# Editing a nanobody against clostridial FeoA

The nanobody covered a surface of FeoA, a small clostridial protein associated with ferrous iron uptake, that had two parts. Near the N-terminus, a loop and a strand offered hydrogen-bonding groups, while a helix toward the C-terminus presented hydrophobic side chains.

Target sequence: MLKLNNVPTGNYVIIDNLLSTGMLRERMLALGLTKGTTIEVVRKGPSGDPTVYNIRGAMIALRSEESSLILVDLKKILYKNNLSSEIRTNII

Starting nanobody: QLQLVESGGGLVQAGGSLRLSCTASGSITGPGWFRQGPGKEREFVAVISTDGSSSYYVDSVKGRFTISRDNAKNTLYLQMNSLKSEDTAVYYCAAVSRAGPERSYWGKGTRVTVSS

Predicted structure:
Amino acid sequence: MLKLNNVPTGNYVIIDNLLSTGMLRERMLALGLTKGTTIEVVRKGPSGDPTVYNIRGAMIALRSEESSLILVDLKKILYKNNLSSEIRTNII
Amino acid sequence: QLQLVESGGGLVQAGGSLRLSCTASGSITGPGWFRQGPGKEREFVAVISTDGSSSYYVDSVKGRFTISRDNAKNTLYLQMNSLKSEDTAVYYCAAVSRAGPERSYWGKGTRVTVSS
Repeated sequence: MLKLNNVPTGNYVIIDNLLSTGMLRERMLALGLTKGTTIEVVRKGPSGDPTVYNIRGAMIALRSEESSLILVDLKKILYKNNLSSEIRTNII
Repeated sequence: QLQLVESGGGLVQAGGSLRLSCTASGSITGPGWFRQGPGKEREFVAVISTDGSSSYYVDSVKGRFTISRDNAKNTLYLQMNSLKSEDTAVYYCAAVSRAGPERSYWGKGTRVTVSS
């Protein structure tokens, strides 16, 4: 289980849980940061913070203080979709 | 169609080292290493940023494994030191094509067996 702020750019992850509480949690949920949501880590800002994420097609900037409160898993959808649709390798 | 080919697996004694390579047929995004031990689900090992400047590891391998990449050769590496029997697994490289996040590719895997 990883914290979102530790995921390098160019990677895809799926939200597992939010560690945030109160108003911050409500804001995260309103942005669509719900369990099972796929996030692309797009790029870091010039000083390394904030990081831009692609969430459901929207580009959302999160600072490390925020993204460290989001637990993620490396993208199981990539794994699942690749396994189910890519059984047909051209080698066989 | 992106092809990923792992190499470098084998039998090694505990405490030993192996270096895995993954050569891609083209440019890759989001490359990483995963492994599947006997009777276990495939688990994350290490990921590296597209430009190679940053990386992240599962806690069980931190300090022992190093992921790196050579973008000129479309190649991903995993240096595995201080190997333990629990590192025994089939190791897979994985990447996402630049055509979008719905397309991902996995190699066929390379077997690593660590004997005590």

All structures and binding effects described here were computed estimates, and experiments would be needed to confirm them. Residues are numbered sequentially along each chain, without an antibody numbering scheme.

In the starting model, binder Gly30 and Thr50 made backbone-to-backbone hydrogen bonds with target Gly10 and Thr9, respectively. Binder Phe34, Phe44 and Val47 gathered around target Leu74, and binder Tyr56 lay across target Leu2, Asn6 and Pro8. Binder Val96 and Pro101 rested on target Tyr12, while binder Trp106 met target Tyr79 and Asn82. Each round was built on and compared with the template, meaning the best design up to that point.

## Round 1: S49K

The S49K edit, at the start of CDR2, was expected to reduce affinity sharply. Binder Ser49 had only grazed target Pro8 and Thr9, but with lysine there the complex could not be modelled reliably. A long, charged side chain may have been too much for a position so near the target loop. The starting design remained the template.

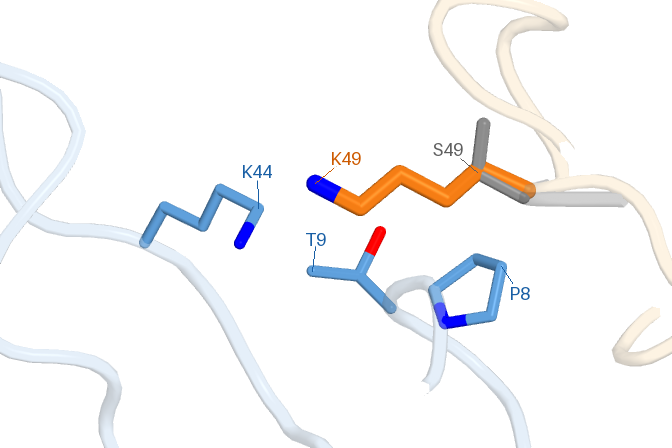
S49K is overlaid on the template's pose near target Pro8, Thr9 and Lys44, with the old side chain gray, the new one orange and target residues blue. In every panel, a dashed line is a polar contact in that particular model; the description keeps to bonds found in a majority of the models.

## Round 2: P31A

With P31A in CDR1, the design scored above the template. Binder Pro31 had made only slight contact with target Asn11, whereas Ala31 hydrogen-bonded to it through its backbone. Proline has no amide hydrogen, so replacing it plausibly freed a donor for the target's asparagine while keeping the side chain small. The edit was carried forward.

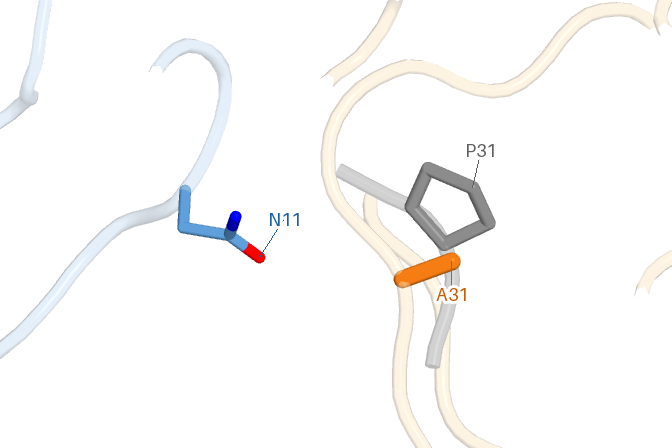
P31A is shown beside target Asn11.

## Round 3: T50P

Introducing T50P into CDR2 put the design far below the template. Binder Thr50 had paired its backbone with that of target Thr9, and the proline variant had no dependable placement on FeoA. Proline's missing amide hydrogen and restricted backbone angles probably interfered with that pairing. Thr50 was retained.

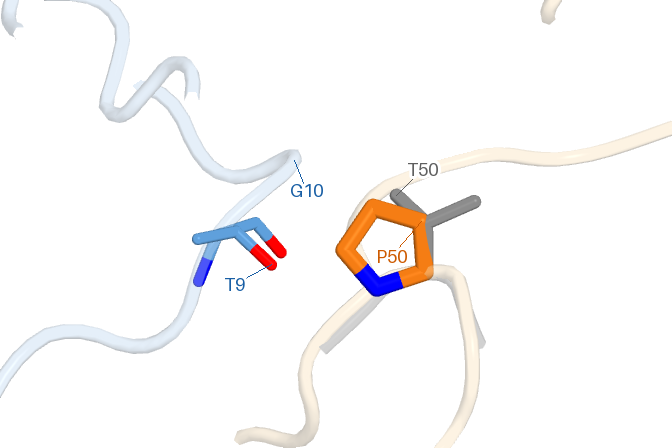
T50P is laid onto the template's pose next to target Thr9 and Gly10.

## Round 4: E102S

A large drop in affinity was expected from E102S in CDR3. Binder Glu102 had merely brushed target Tyr12, yet the serine variant gave no trustworthy bound structure. So light a contact did not explain the loss, although the glutamate may have helped to shape its own loop. The edit was dropped.

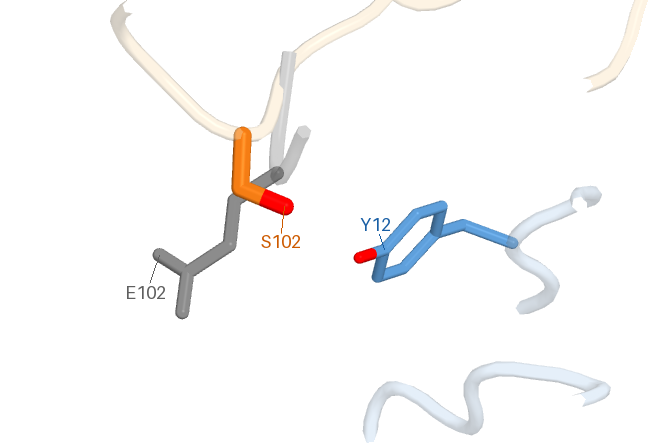
E102S appears with target Tyr12.

## Round 5: T50N

The CDR2 edit T50N scored about level with the template. Binder Asn50 kept the backbone pairing with target Thr9, made a further hydrogen bond to it and settled against target Gly10. The nanobody also shifted, bringing its Phe34 and Phe44 against target Ile77 and taking its Trp106 off target Leu78. Asparagine seemed compatible with this loop, but the added contacts brought no net benefit, and the template stood.

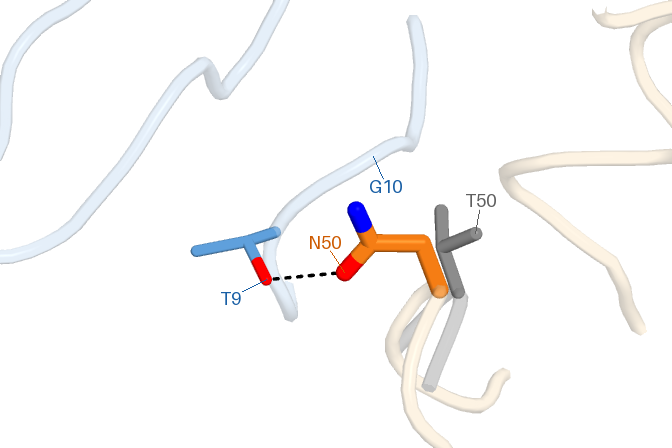
T50N is shown with target Thr9 and Gly10.

## Round 6: S104F

S104F, late in CDR3, was expected to reduce affinity greatly. Binder Ser104 had lain just within reach of target Tyr79, and no reliable complex emerged once it became phenylalanine. One possible reason was that a large aromatic ring could not fit between CDR3 and the target helix. Serine stayed in the template.

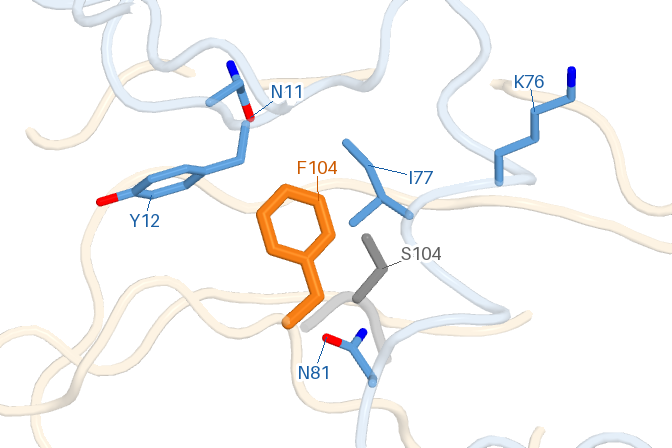
S104F is drawn among target Asn11, Tyr12, Lys76, Ile77 and Asn81.

## Round 7: T29N, A31N, V47I and P101Y

Together, T29N, A31N, V47I and P101Y left the expected affinity essentially unchanged. In CDR1, Thr29 had hydrogen-bonded to the backbone of target Gly10, whereas Asn29 only skimmed target Gly10 and Tyr12. Binder Asn31 preserved alanine's backbone bond to target Asn11.

Just before CDR2, Ile47 kept valine's contacts with target Pro8 and Leu74 but lost the one with Asn11. In CDR3, Tyr101 lay against target Tyr12 as proline had, and also reached target Thr38. Gains and losses may have cancelled, but the individual effects could not be separated. None of the edits was kept.

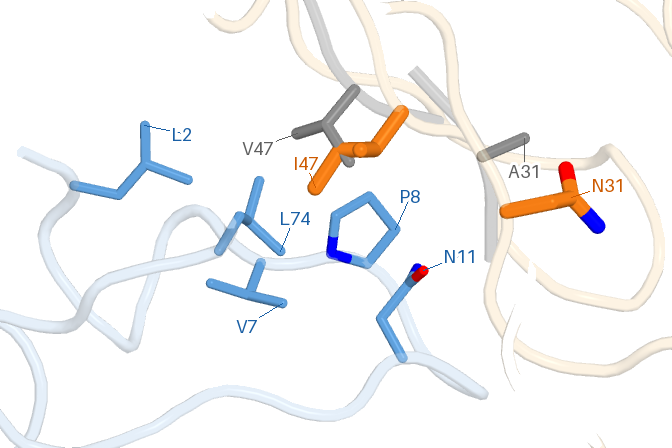
V47I and A31N are shown with target Leu2, Val7, Pro8, Asn11 and Leu74.

## Round 8: V47I, S55Y, P101L and Y105F

The combination of V47I, S55Y, P101L and Y105F scored far below the template. Around CDR2, Val47 had sat against target Pro8, Asn11 and Leu74, and Ser55 had lightly touched target Pro8. In CDR3, Pro101 had rested on target Tyr12, while Tyr105 had no lasting partner.

The variant could not be placed with confidence, so its contacts were unknown and no single edit could be blamed. V47I had been tolerated in the previous round, which pointed tentatively to the other edits or to the combination. The set was discarded.

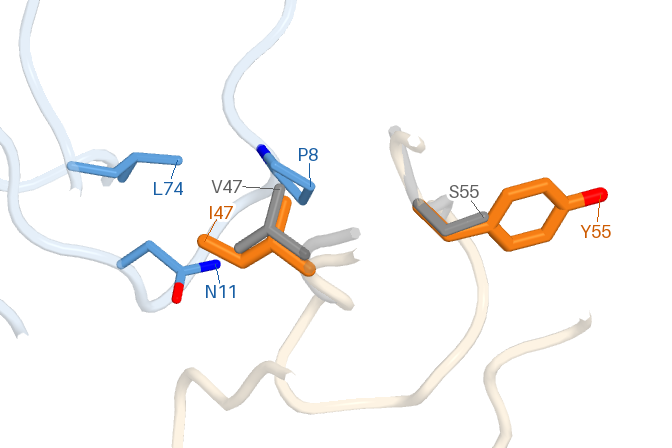
V47I and S55Y appear alongside target Pro8, Asn11 and Leu74.

## Round 9: S55A

No appreciable change in affinity was expected from S55A, at the end of CDR2. Binder Ala55 grazed target Pro8 much as serine had, although the nanobody moved and its Trp106 lost contact with target Leu78. The serine hydroxyl therefore seemed to contribute little at this edge of the interface. The template was left as it was.

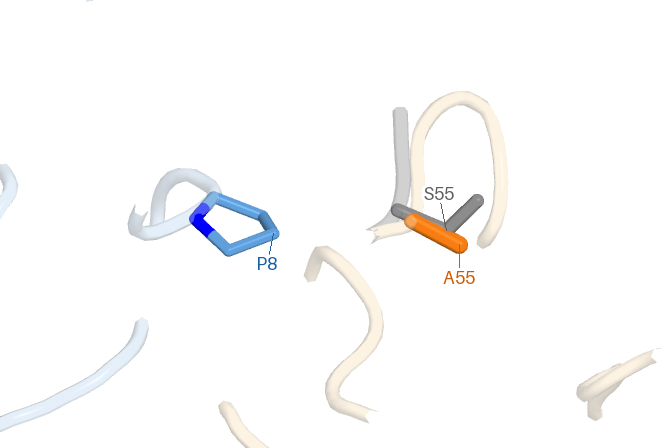
S55A is shown near target Pro8.

## Round 10: I48W

With I48W, at the base of CDR2, the design fell far below the template. Binder Ile48 had hydrogen-bonded to target Asn11 through its backbone, and the tryptophan variant yielded no convincing complex. This side chain usually points into the nanobody fold, so a much larger one may have displaced the backbone that met the target. Isoleucine was retained.

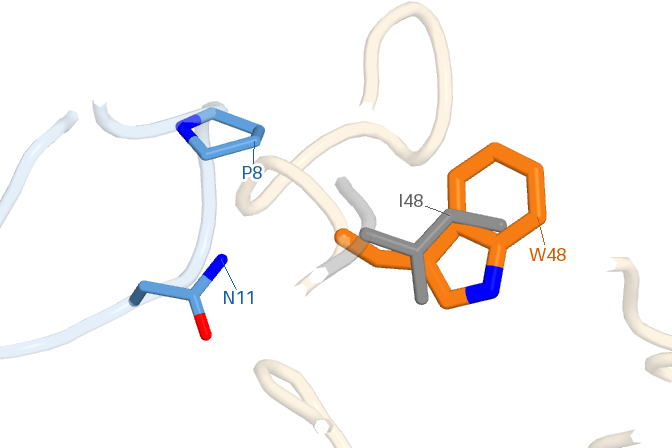
I48W is superimposed on the template's pose by target Pro8 and Asn11.

## Round 11: V96R, E102D, R103K and S104P

Reworking CDR3 with V96R, E102D, R103K and S104P was expected to reduce affinity severely. Binder Val96 had been seated against target Tyr12. The other contacts had been marginal: binder Glu102 with target Tyr12, binder Arg103 with target Glu86, and binder Ser104 with target Tyr79.

No bound arrangement of the variant was reliable. Exchanging a compact hydrophobic residue for arginine beside the tyrosine ring was one plausible cause, and disturbing Glu102 again was another, but neither was isolated. The template did not change.

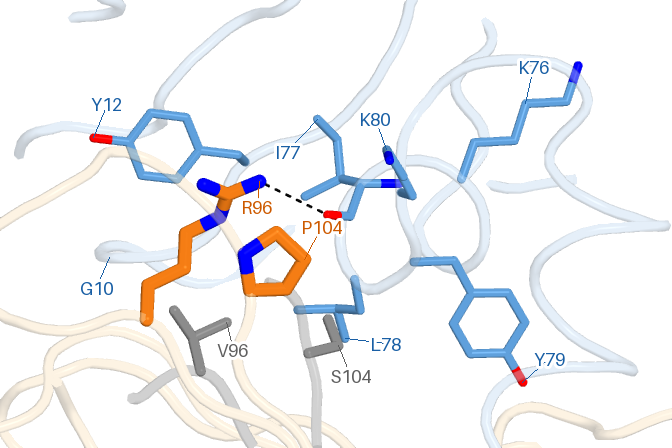
V96R and S104P are drawn with target Gly10, Tyr12 and the stretch from Lys76 to Lys80.

## Round 12: Y56R

Y56R, just after CDR2, scored far below the template. Binder Tyr56 had lain against target Leu2 and Asn6, and with arginine the nanobody's position became uncertain. A flexible, charged side chain was probably a poor substitute for a flat ring on this partly hydrophobic patch. The edit was not kept.

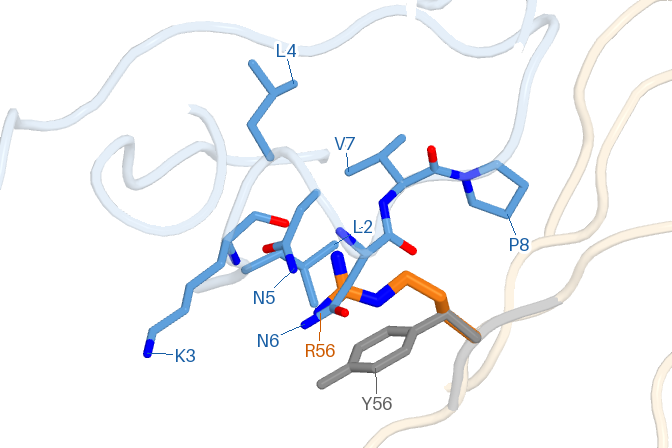
Y56R is laid onto the template's pose beside target residues Leu2 through Pro8.

## Round 13: Y56L

At the same position, Y56L was expected to cut affinity steeply. Binder Tyr56 had covered target Leu2 and Asn6, but the leucine variant gave no dependable model from which to read new contacts. Taken with the arginine result, this suggested that hydrophobicity alone was insufficient and that tyrosine's shape, reach or hydroxyl mattered. Tyr56 stayed.

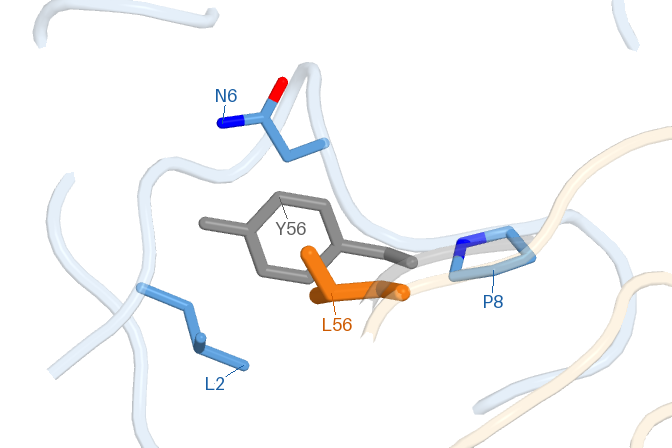
Y56L is shown with target Leu2, Asn6 and Pro8.

## Round 14: Y105M

Y105M, at the end of CDR3, was expected to enhance affinity greatly. Binder Tyr105 had made no persistent contact with FeoA, while Met105 lightly touched target Asn82. Its neighbor Trp106 also gained a contact with target Lys75.

Methionine's own contact seemed too slight to account for so large a gain. A slimmer, more flexible side chain may instead have let this end of CDR3 settle better against the target helix. The variant became the template, now carrying P31A and Y105M.

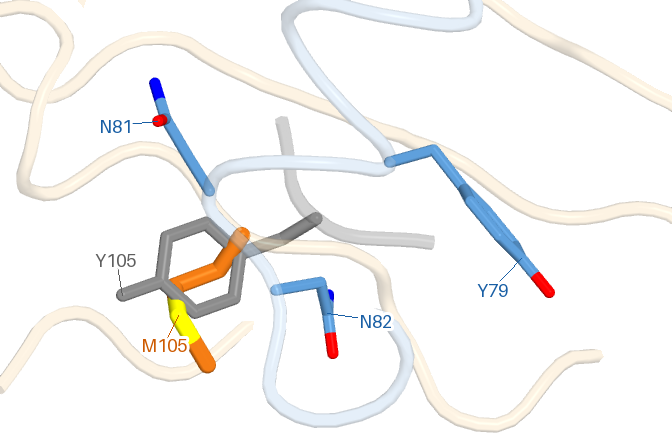
Y105M appears next to target Tyr79, Asn81 and Asn82.

## Round 15: T50R, A94F, R103N and S104P

The design with T50R, A94F, R103N and S104P scored above the template. In CDR2, Arg50 preserved the backbone pairing with target Thr9, lay against target Gly10 and extended to hydrogen-bond with the backbone of target Val42. At the base of CDR3, Ala94 had contacted target Leu78, and the larger Phe94 spanned both Leu74 and Leu78, a natural match of aromatic ring and hydrophobic helix face.

Binder Pro104 sat firmly against target Leu78 and Asn81, where serine had only brushed those residues and Asn82. Binder position 103 had no steady partner before or after, and binder Trp106 lost its contact with target Lys75. Fuller coverage of the helix and the longer reach from CDR2 may both have helped, but credit belonged to the set. All four edits were carried forward.

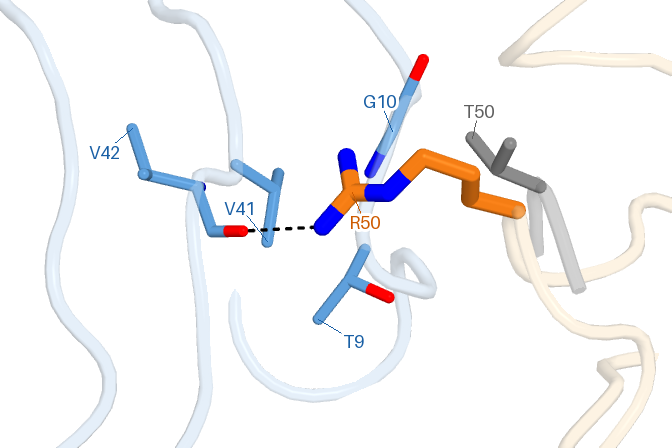
T50R is shown with target Thr9, Gly10, Val41 and Val42.

## Round 16: A31S

In CDR1, A31S was expected to reduce affinity. Binder Ser31 made the same backbone hydrogen bond to target Asn11 as Ala31, so the contacts did not explain the decline. Polarity alone was not a clear answer either, because asparagine had been tolerated here among the edits of round 7. Alanine was kept.

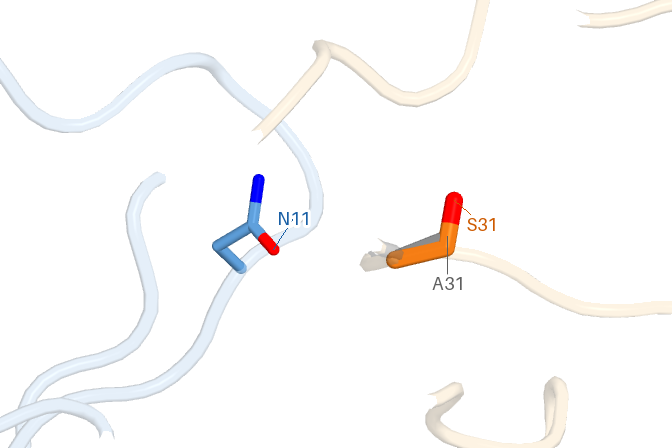
A31S is drawn beside target Asn11.

## The resulting design: P31A, T50R, A94F, R103N, S104P and Y105M

The best design overall was the template from round 15. It scored far above the starting nanobody, and its interface was predicted with confidence.

Final nanobody: QLQLVESGGGLVQAGGSLRLSCTASGSITGAGWFRQGPGKEREFVAVISRDGSSSYYVDSVKGRFTISRDNAKNTLYLQMNSLKSEDTAVYYCFAVSRAGPENPMWGKGTRVTVSS

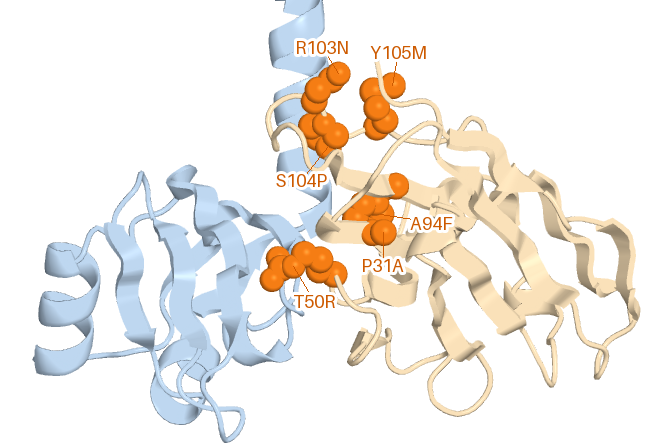
The whole final complex is shown with FeoA pale blue, the nanobody pale orange and the side chains that differ from the start as orange spheres.

## What FeoA wanted from a binder

Along the target's N-terminal loop and strand, the predictions favored a binder backbone free to make hydrogen bonds. Binder Gly30 paired with target Gly10, binder position 50 with target Thr9, and binder Ala31 and Ile48 bonded to target Asn11, while binder Thr29 added a bond to the Gly10 backbone. Alanine was preferred to proline or serine at position 31. Position 50 accepted polar side chains of different lengths, with arginine also reaching target Val42.

On the target helix, the favored design placed hydrophobic and aromatic side chains. Binder Phe34, Phe44, Val47 and Phe94 surrounded target Leu74, and binder Phe34, Phe94, Pro104 and Trp106 covered target Leu78. Binder Glu41 formed a salt bridge with target Lys75. Methionine was strongly preferred to tyrosine at binder position 105, despite little direct contact. Elsewhere, the predictions favored keeping binder Tyr56 against target Leu2 and Asn6, with the compact Val96 and Pro101 resting on target Tyr12.

The changes to avoid, according to the predictions, were proline at binder positions 31 and 50, arginine or leucine in place of Tyr56, and the added bulk of Trp48, Lys49 or Phe104. Replacing Glu102 with serine was also strongly disfavored, a reminder that a residue with little target contact was not necessarily free to change.